Substitutions in a nanobody against a nuclear transport factor 2 family protein

The target is a nuclear transport factor 2 family protein, or possibly one domain of it, with this sequence: MDVYSFWNDTLAQDAVKIRKYFHEDAYINWHDTNEHFILEEFIIANCEYPDKWNGKVEKVLEFGNLVITVTHVYAINKPLSFHVVSFISLKDDKIISIDEYWGEDDDVPQWRLDKHIGKPIK

The starting binder is a nanobody (VHH): EVQLVESGGGLVQPGGSLRLSCAASGFTLSSQSMSWVRQAPGKGLEWIGRIDTWGDTRYNPSLESLVTISRDNSKNTLYLQMNSLRAEDTATYYCARLKYTRASAELIRLYWGQGTTVTVSS

The two are predicted to dock like this:
């Protein structure tokens, strides 16, 4: 399975193409909101999410039938941005489950600014 | 008390340039991500871009070639440089602090000033 194509189709919110990556009885967990989706619920949650999205897969780790991705995801027309870690379990080259950990790209909290610690990653 | 005061708007001919200013008081401008947004008459709010606490910028792709956001920390002032202005750039321009949720892309929090009006006309 091509995880770069999967992420491109997911961010494009292309329900027809997204379904083709999955077994029909697959499930998706969003741990940040404590949500468990069956495939069609995930399609709704992803593809009806407002606005247009883009992203970049920054890291891919492969361990047999487990693929782990780190993806930068951002809205095209809003300052909203995320990094997500996705644990993608495969069976016969199709997704049987995803576990995701979404984190919003947010400002440095004031107490750390006051300490003058850290620097930008880039 | 937090205040944002925009200035620098006015009448400009097509093809012209303007620099808008946003003076902040009641908080340190560099401790927050700041956005520029605009609203054309009868239209919805359009996000132009943002500058984060590190000084990194991201822009609405439709405007990226026309605009530059910068910040002068010594003056607690945010700037928007606009070039090659067109009639469709006629709008009220606001500097803003914006926060959205991942769950629904809903605006949680918005601070903005009175705005400054730019009219692009022969």
């Amino acid at each position: 399975m091509d995880v770069y194509s999967f992420w491109n189709d997911t961010l494009a919110q292309d329900a027809v193409k997204i379904r083709k990556y999955f077994h029909e009885d697959a499930y998706i967990n969003w741990h940040d909101t404590n949500e468990h989706f069956i495939l069609e619920e995930f399609i709704i949650a992803n593809c009806e999410y407002p606005d247009k999205w883009n992203g970049k897969v920054e890291k891919v780790l492969e361990f047999g039938n487990l693929v782990i991705t780190v993806t930068h995801v951002y809205a095209i027309n809003k300052p909203l941005s995320f990094h997500v870690v996705s644990f993608i379990s495969l069976k016969d080259d199709k997704i049987i489950s995803i576990d995701e950990y979404w984190g919003e790209d947010d400002d440095v909290p004031q107490w750390r600014l006051d300490k003058h610690i850290g620097k930008p990653i880039k | 008390e937090v205040q944002l005061v925009e200035s620098g708007g006015g009448l400009v001919q097509p093809g012209g340039s303007l620099r808008l200013s946003c003076a902040a008081s009641g908080f340190t401008l560099s401790s927050q991500s700041m956005s520029w947004v605009r609203q054309a008459p009868g239209k919805g709010l359009e996000w132009i871009g943002r500058i984060d606490t590190w000084g990194d910028t991201r822009y609405n792709p439709s405007l990226e070639s026309l605009v530059t956001i910068s910040r002068d920390n010594s003056k607690n002032t945010l700037y928007l440089q606009m070039n090659s202005l067109r009639a469709e750039d006629t709008a009220t321009y606001y500097c803003a602090r914006l926060k959205y949720t991942r769950a629904s892309a809903e605006l949680i929090r918005l601070y903005w000033g009175q705005g400054t009006t730019v009219t692009v006309s022969s």

The site takes in the target's Tyr74 to Phe82 stretch, where a loop joins two strands, along with an aromatic patch around Trp30, Tyr49 and Trp102 and an acidic segment from Glu104 to Asp107. At the start, the binder's CDR2 and framework meet the loop, CDR3 reaches from the loop to the aromatic patch, and CDR1 meets Asp107.

Every structure and effect on binding here is computed from a model's assessment of the interface, and none is measured. Each design is made from and compared with the incumbent, the best design so far. Substitutions are always in the binder.

1. Arginine 58 to histidine in CDR2, together with tyrosine 100 to leucine in CDR3, ranks far worse. In the incumbent, Arg58 lies against target Tyr74 and Pro79 and hydrogen-bonds to the backbone of Ala75, Lys78 and Pro79, while Tyr100 covers target Lys78 to Leu80. The variant cannot be placed reliably. Shorter side chains may give up this hold on the loop, but their separate effects are unknown.

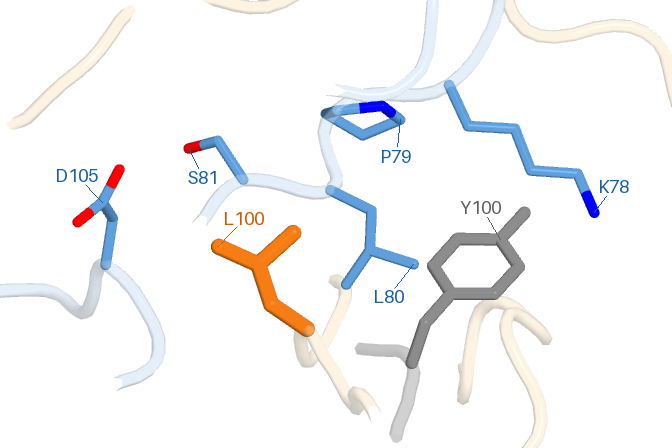
Tyrosine 100 to leucine, with the old side chain in gray, the new one in orange, and target Lys78, Pro79, Leu80, Ser81 and Asp105 in blue. Here and below, any dashes link polar atoms that lie close in one sampled model; some don't hold up in repeat predictions, and the text doesn't count them.

2. Threonine 101 to serine in CDR3 is predicted to be deleterious. Thr101 only grazes target Tyr49 and Leu80, yet removing its methyl group leaves the binding mode uncertain. Such faint contacts do not explain the loss.

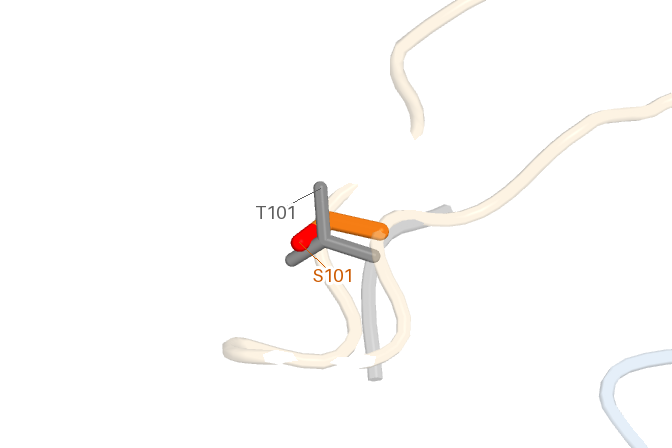
Threonine 101 to serine, with no target residue near enough to be drawn.

3. Pairing alanine 105 to glycine with leucine 107 to proline, both in CDR3, gives a predicted loss. Ala105 rests on target Tyr49 and Pro50, and its backbone hydrogen-bonds to Tyr49 and Lys78. Binder Leu107 has no lasting contact. No dependable complex emerges for the variant. Glycine loosens a backbone and proline restricts it, so either could disturb the shape of CDR3.

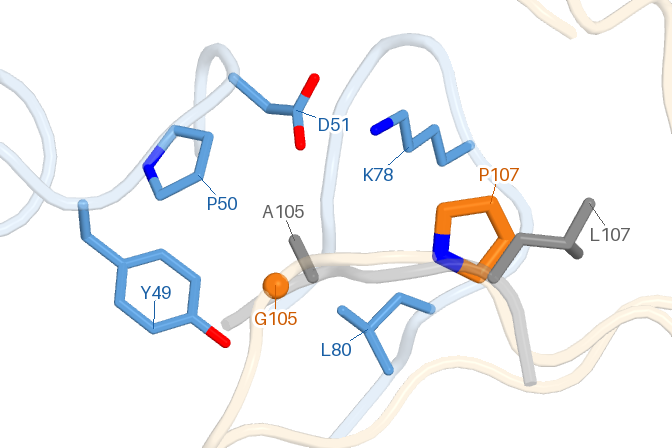
Alanine 105 to glycine and leucine 107 to proline, near target Tyr49, Pro50, Asp51, Lys78 and Leu80.

4. Alanine 105 to proline ranks better and becomes the incumbent. Pro105 stays against target Tyr49 and Pro50, although the backbone hydrogen bonds of alanine are gone. Binder Tyr100 also shifts, leaving target Lys78 and Pro79 to lie against Phe82 and Glu104 and hydrogen-bond to the Ser81 backbone. A proline ring suits an aromatic neighbor, and its rigidity may favor a CDR3 shape that seats Tyr100 better.

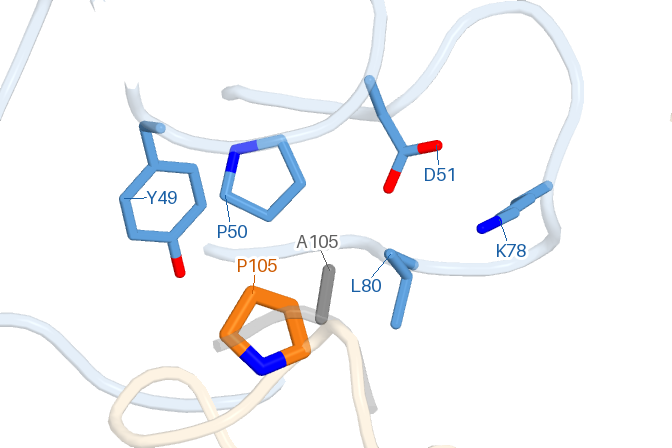
Alanine 105 to proline, beside target Tyr49, Pro50, Asp51, Lys78 and Leu80.

5. Leucine 98 to tyrosine, early in CDR3, brings a predicted gain and is carried forward with Pro105. Leu98 sits against target Pro79, whereas the tyrosine only brushes it in this model. The larger, aromatic side chain finds no new partner, so the contacts leave the gain unexplained.

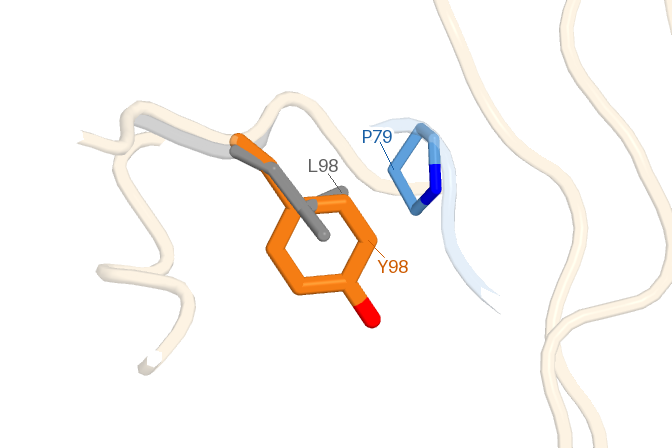
Leucine 98 to tyrosine, next to target Pro79.

6. With aspartate 56 to glutamine in CDR2, the design ranks worse. Asp56 forms a salt bridge with target Lys122 in the starting design but has no stable partner in the incumbent. Gln56 hydrogen-bonds to the Lys122 backbone, and binder Trp54 picks up target Gly118. Meanwhile Tyr100 returns to target Lys78 and gives up Ser81, Phe82 and Glu104. That change in CDR3 may outweigh the new bond at the target's chain end.

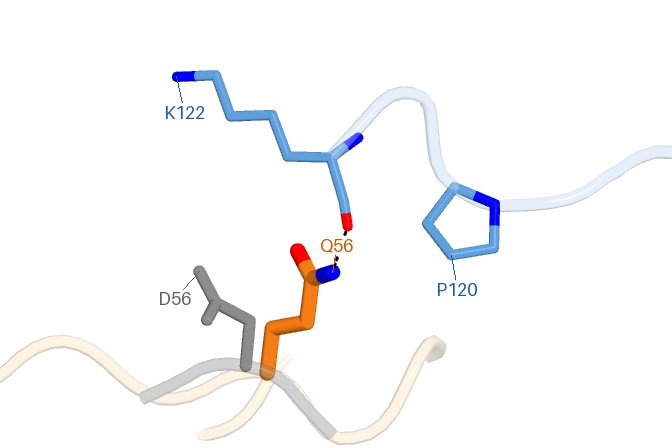
Aspartate 56 to glutamine, with target Pro120 and Lys122.

7. Proline 105 to glycine plus leucine 107 to proline is predicted to be strongly deleterious. In the incumbent, Pro105 lies on target Tyr49 and Pro50, and Leu107 now lies on target Pro79 and Leu80. Neither replacement keeps a consistent contact. Binder Lys99 gains salt bridges to target Glu104 and Asp106, but Tyr100 trades Ser81 and Phe82 for a hydrogen bond to Lys78, and Arg58 loses its bond to the Pro79 backbone. The new polar contacts apparently cannot make up for the lost nonpolar packing.

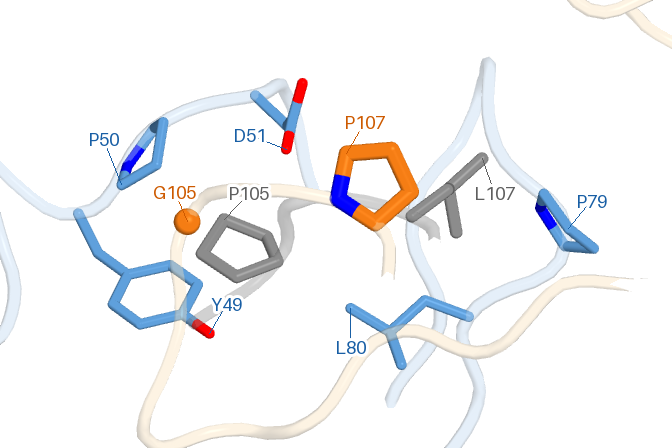
Proline 105 to glycine and leucine 107 to proline, with target Tyr49, Pro50, Asp51, Pro79 and Leu80.

8. Aspartate 56 to serine, combined with threonine 101 to lysine, ranks better, and both join the incumbent. Position 56 has no persistent target contact before or after. Thr101 skims target Tyr49, Phe82 and Glu104, and Lys101 is similarly marginal at Tyr49 and Glu104. The pair makes the binder more positive, which may suit the target's acidic segment, but no new salt bridge appears and neither substitution can be credited alone.

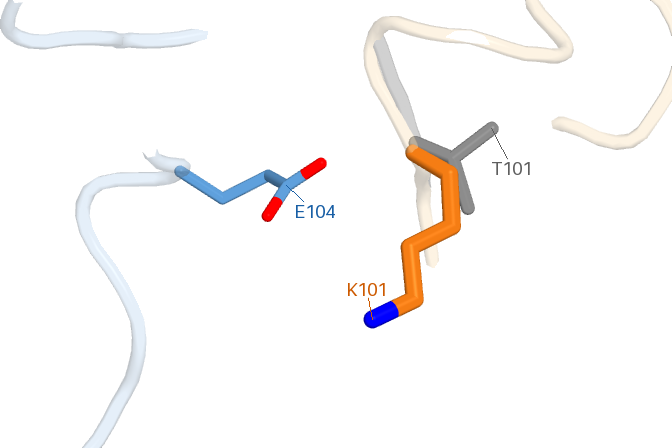
Threonine 101 to lysine, near target Glu104.

9. Proline 105 to leucine produces a large predicted loss. The compact proline ring fits against target Tyr49 and Pro50, whereas the leucine variant has no trustworthy placement on the target. Hydrophobicity alone seems insufficient here: leucine may be too bulky, and it also releases the backbone constraint.

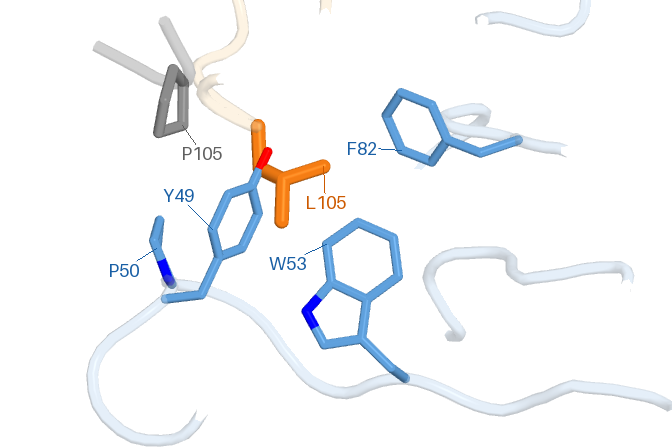
Proline 105 to leucine, laid onto the earlier design's pose, with target Tyr49, Pro50, Trp53 and Phe82.

10. Lysine 101 to serine ranks worse. Both residues make only glancing contact around target Tyr49 and Glu104. Elsewhere, binder Leu107 settles on target Lys78 to Leu80, while Arg50 and Tyr98 come off Pro79 and Arg102 stops packing against Tyr49. Serine has now ranked below both threonine and lysine, perhaps because a larger side chain helps organize CDR3.

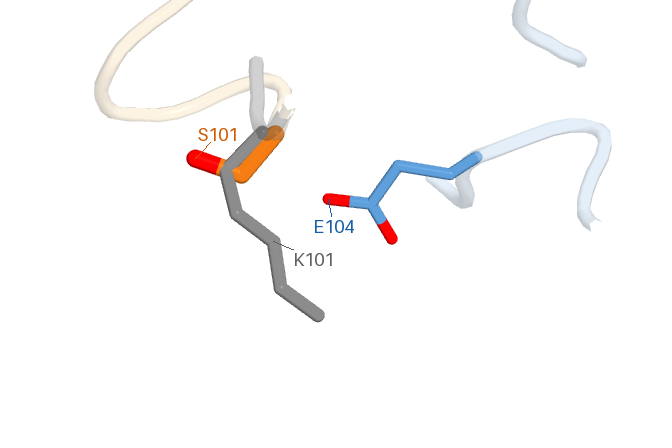
Lysine 101 to serine, near target Glu104.

11. Arginine 58 to phenylalanine is predicted to be highly deleterious. The incumbent's Arg58 lies along target Tyr74 and Pro79 and hydrogen-bonds to the backbone of Ala75, Lys78, Pro79 and Leu80. Phe58 holds none of these contacts. A guanidinium group can donate to several backbone carbonyls at once, and the inability of a phenyl ring to do so probably accounts for the loss.

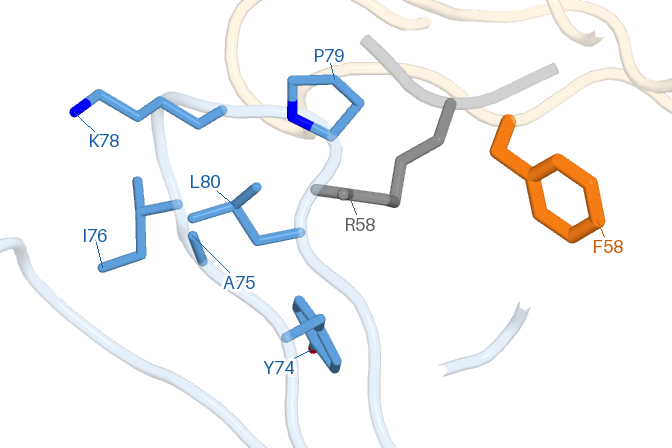
Arginine 58 to phenylalanine, facing target Tyr74, Ala75, Ile76, Lys78, Pro79 and Leu80.

12. In CDR1, serine 33 to proline ranks far worse. Ser33 hydrogen-bonds to target Asp107 through both its backbone and its side chain. Pro33 merely rests against that aspartate, and binder Thr53 loses its contact with it. Proline has neither an amide hydrogen nor a hydroxyl, so it likely leaves the carboxylate short of donors.

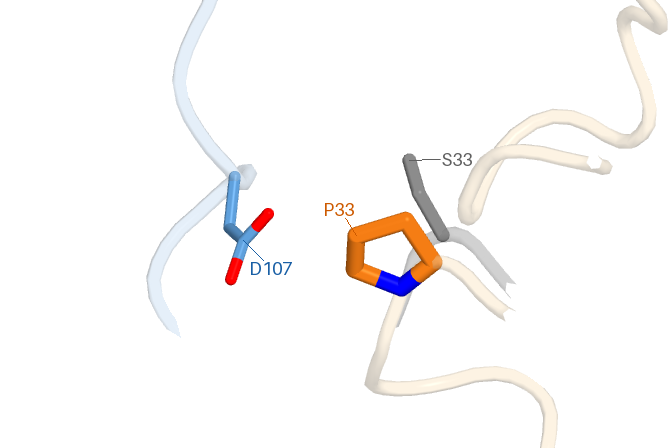
Serine 33 to proline, beside target Asp107.

13. Arginine 58 to valine gives a large predicted loss. Val58 keeps none of arginine's packing or hydrogen bonds along target Tyr74 to Leu80, and the binder's framework Pro61 also parts from target Ile76. A small aliphatic residue thus fares poorly, as an aromatic one does, suggesting that the position needs both reach and hydrogen-bond donors.

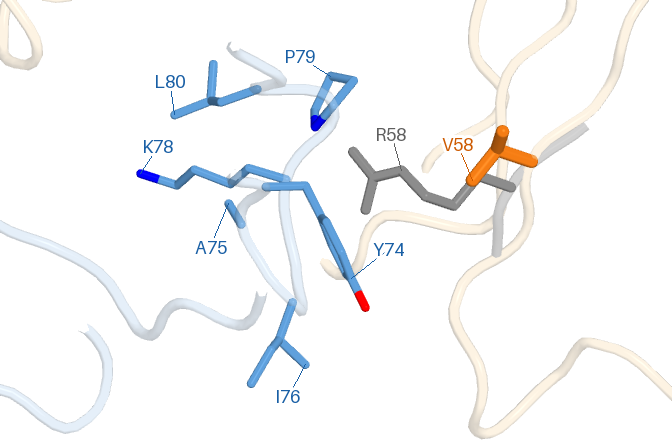
Arginine 58 to valine, facing target Tyr74, Ala75, Ile76, Lys78, Pro79 and Leu80.

14. The design with lysine 101 to threonine and proline 105 to glycine ranks far worse. Position 101 stays peripheral, while Gly105 only grazes the target Tyr49 and Pro50 that proline covers. Binder Tyr100 loses target Glu104 and its hydrogen bond to the Asp105 backbone, and Tyr98 leaves Pro79 as Leu107 moves onto the target loop. Extra flexibility at 105 is a plausible cause, though glycine is not tested alone.

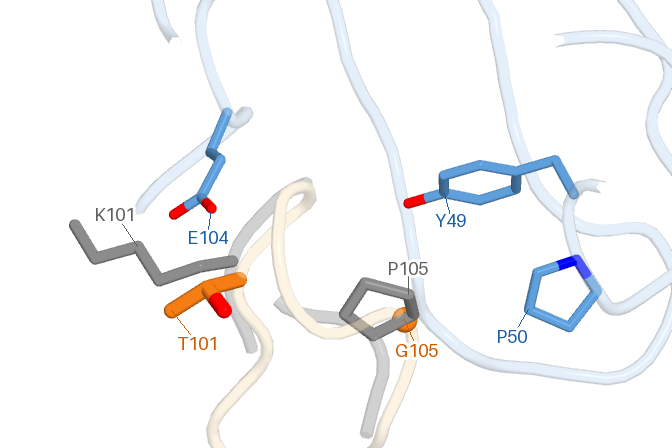
Proline 105 to glycine and lysine 101 to threonine, with target Tyr49, Pro50 and Glu104.

15. Serine 35 to arginine, at the end of CDR1, is predicted to be strongly deleterious. Ser35 just reaches target Pro79, and with arginine the model settles on no reliable complex. This position usually has little room in a nanobody, so a long, charged side chain may crowd the surface that receives the target loop.

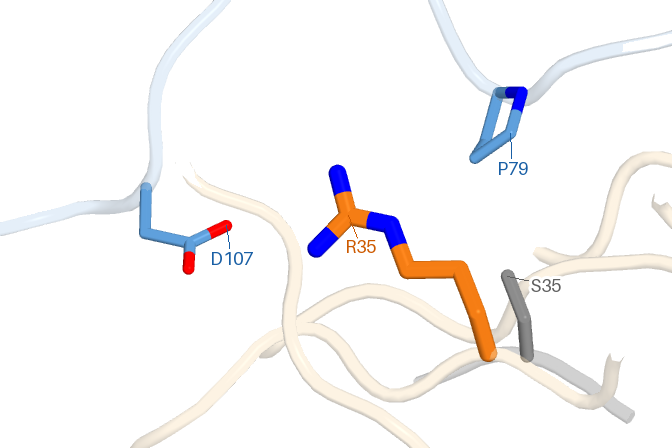
Serine 35 to arginine, with target Pro79 and Asp107.

16. Threonine 53 to tyrosine in CDR2 results in a predicted loss. Thr53 sits against target Asp107, whereas the longer tyrosine reaches Leu113 on a target helix. Binder Arg97 gains a salt bridge to Asp107 and binder Leu107 meets target Pro79 and Leu80, but Arg50 and Tyr98 lose Pro79, and Arg102 no longer packs against Tyr49. The bulky ring may shift the interface at a cost greater than the new contacts repay.

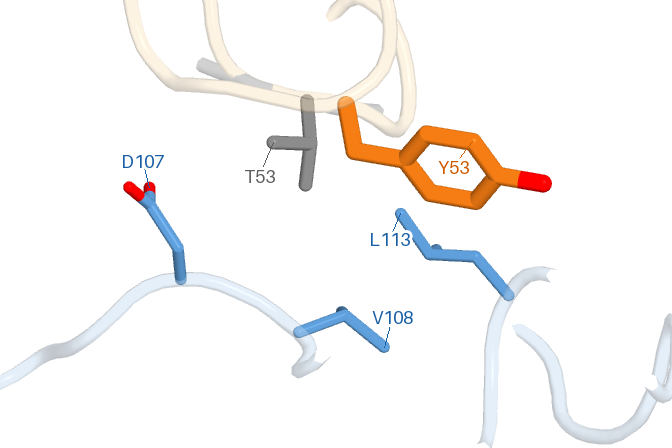
Threonine 53 to tyrosine, with target Asp107, Val108 and Leu113.

The best design overall is design 8, which ranks far better than the start and has a confidently predicted interface. It carries aspartate 56 to serine, leucine 98 to tyrosine, threonine 101 to lysine and alanine 105 to proline: EVQLVESGGGLVQPGGSLRLSCAASGFTLSSQSMSWVRQAPGKGLEWIGRIDTWGSTRYNPSLESLVTISRDNSKNTLYLQMNSLRAEDTATYYCARYKYKRASPELIRLYWGQGTTVTVSS

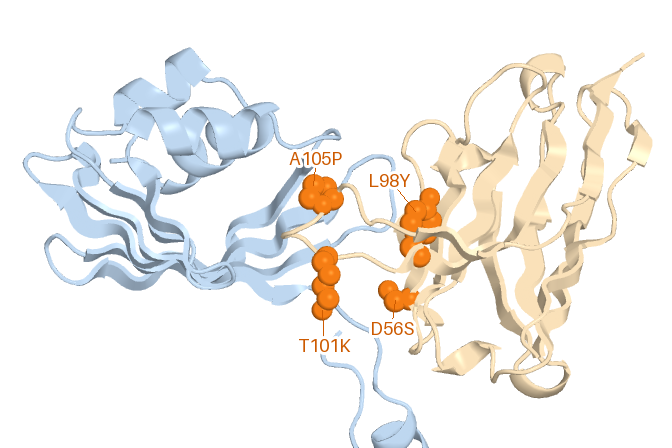
The whole final complex, with the target in pale blue, the binder in pale orange, and the side chains that differ from the start as orange spheres.

The predictions favor a binder that holds three parts of this target. At the loop around target Pro79, they favor arginine at binder position 58, whose long side chain donates hydrogen bonds to the backbone. Binder Trp47, Arg50, Asn60, Pro61 and Ile108 surround the same loop, as does Tyr98, which is preferred to leucine and lies against Pro79 in the final model. At target Asp107, they favor small polar residues, Ser33 and Thr53, with binder Trp54 alongside on target Val108 and Gly118 to Pro120.

At the aromatic patch, they favor a compact, rigid proline at binder position 105, against target Tyr49 and Pro50. Binder Arg102 lies among target Trp30, Tyr49, Phe82 and Trp102 and forms a salt bridge with Asp32, while binder Tyr100 spans Leu80, Phe82 and Glu104 and bonds to the backbone of Ser81 and Asp105. The case for these two rests on modelled contacts, since neither is changed alone. Lys101 and Ser56 are favored as a pair despite little direct contact.

The predictions argue against nonpolar replacements for Arg58, proline at 33, arginine at 35, tyrosine at 53, glutamine at 56, serine at 101 and leucine at 105. Glycine at 105 and proline at 107 are also suspect, though they appear only in paired substitutions. Designs that add a hydrogen bond or salt bridge while giving up established CDR3 packing rank worse, so the predictions favor keeping that packing intact.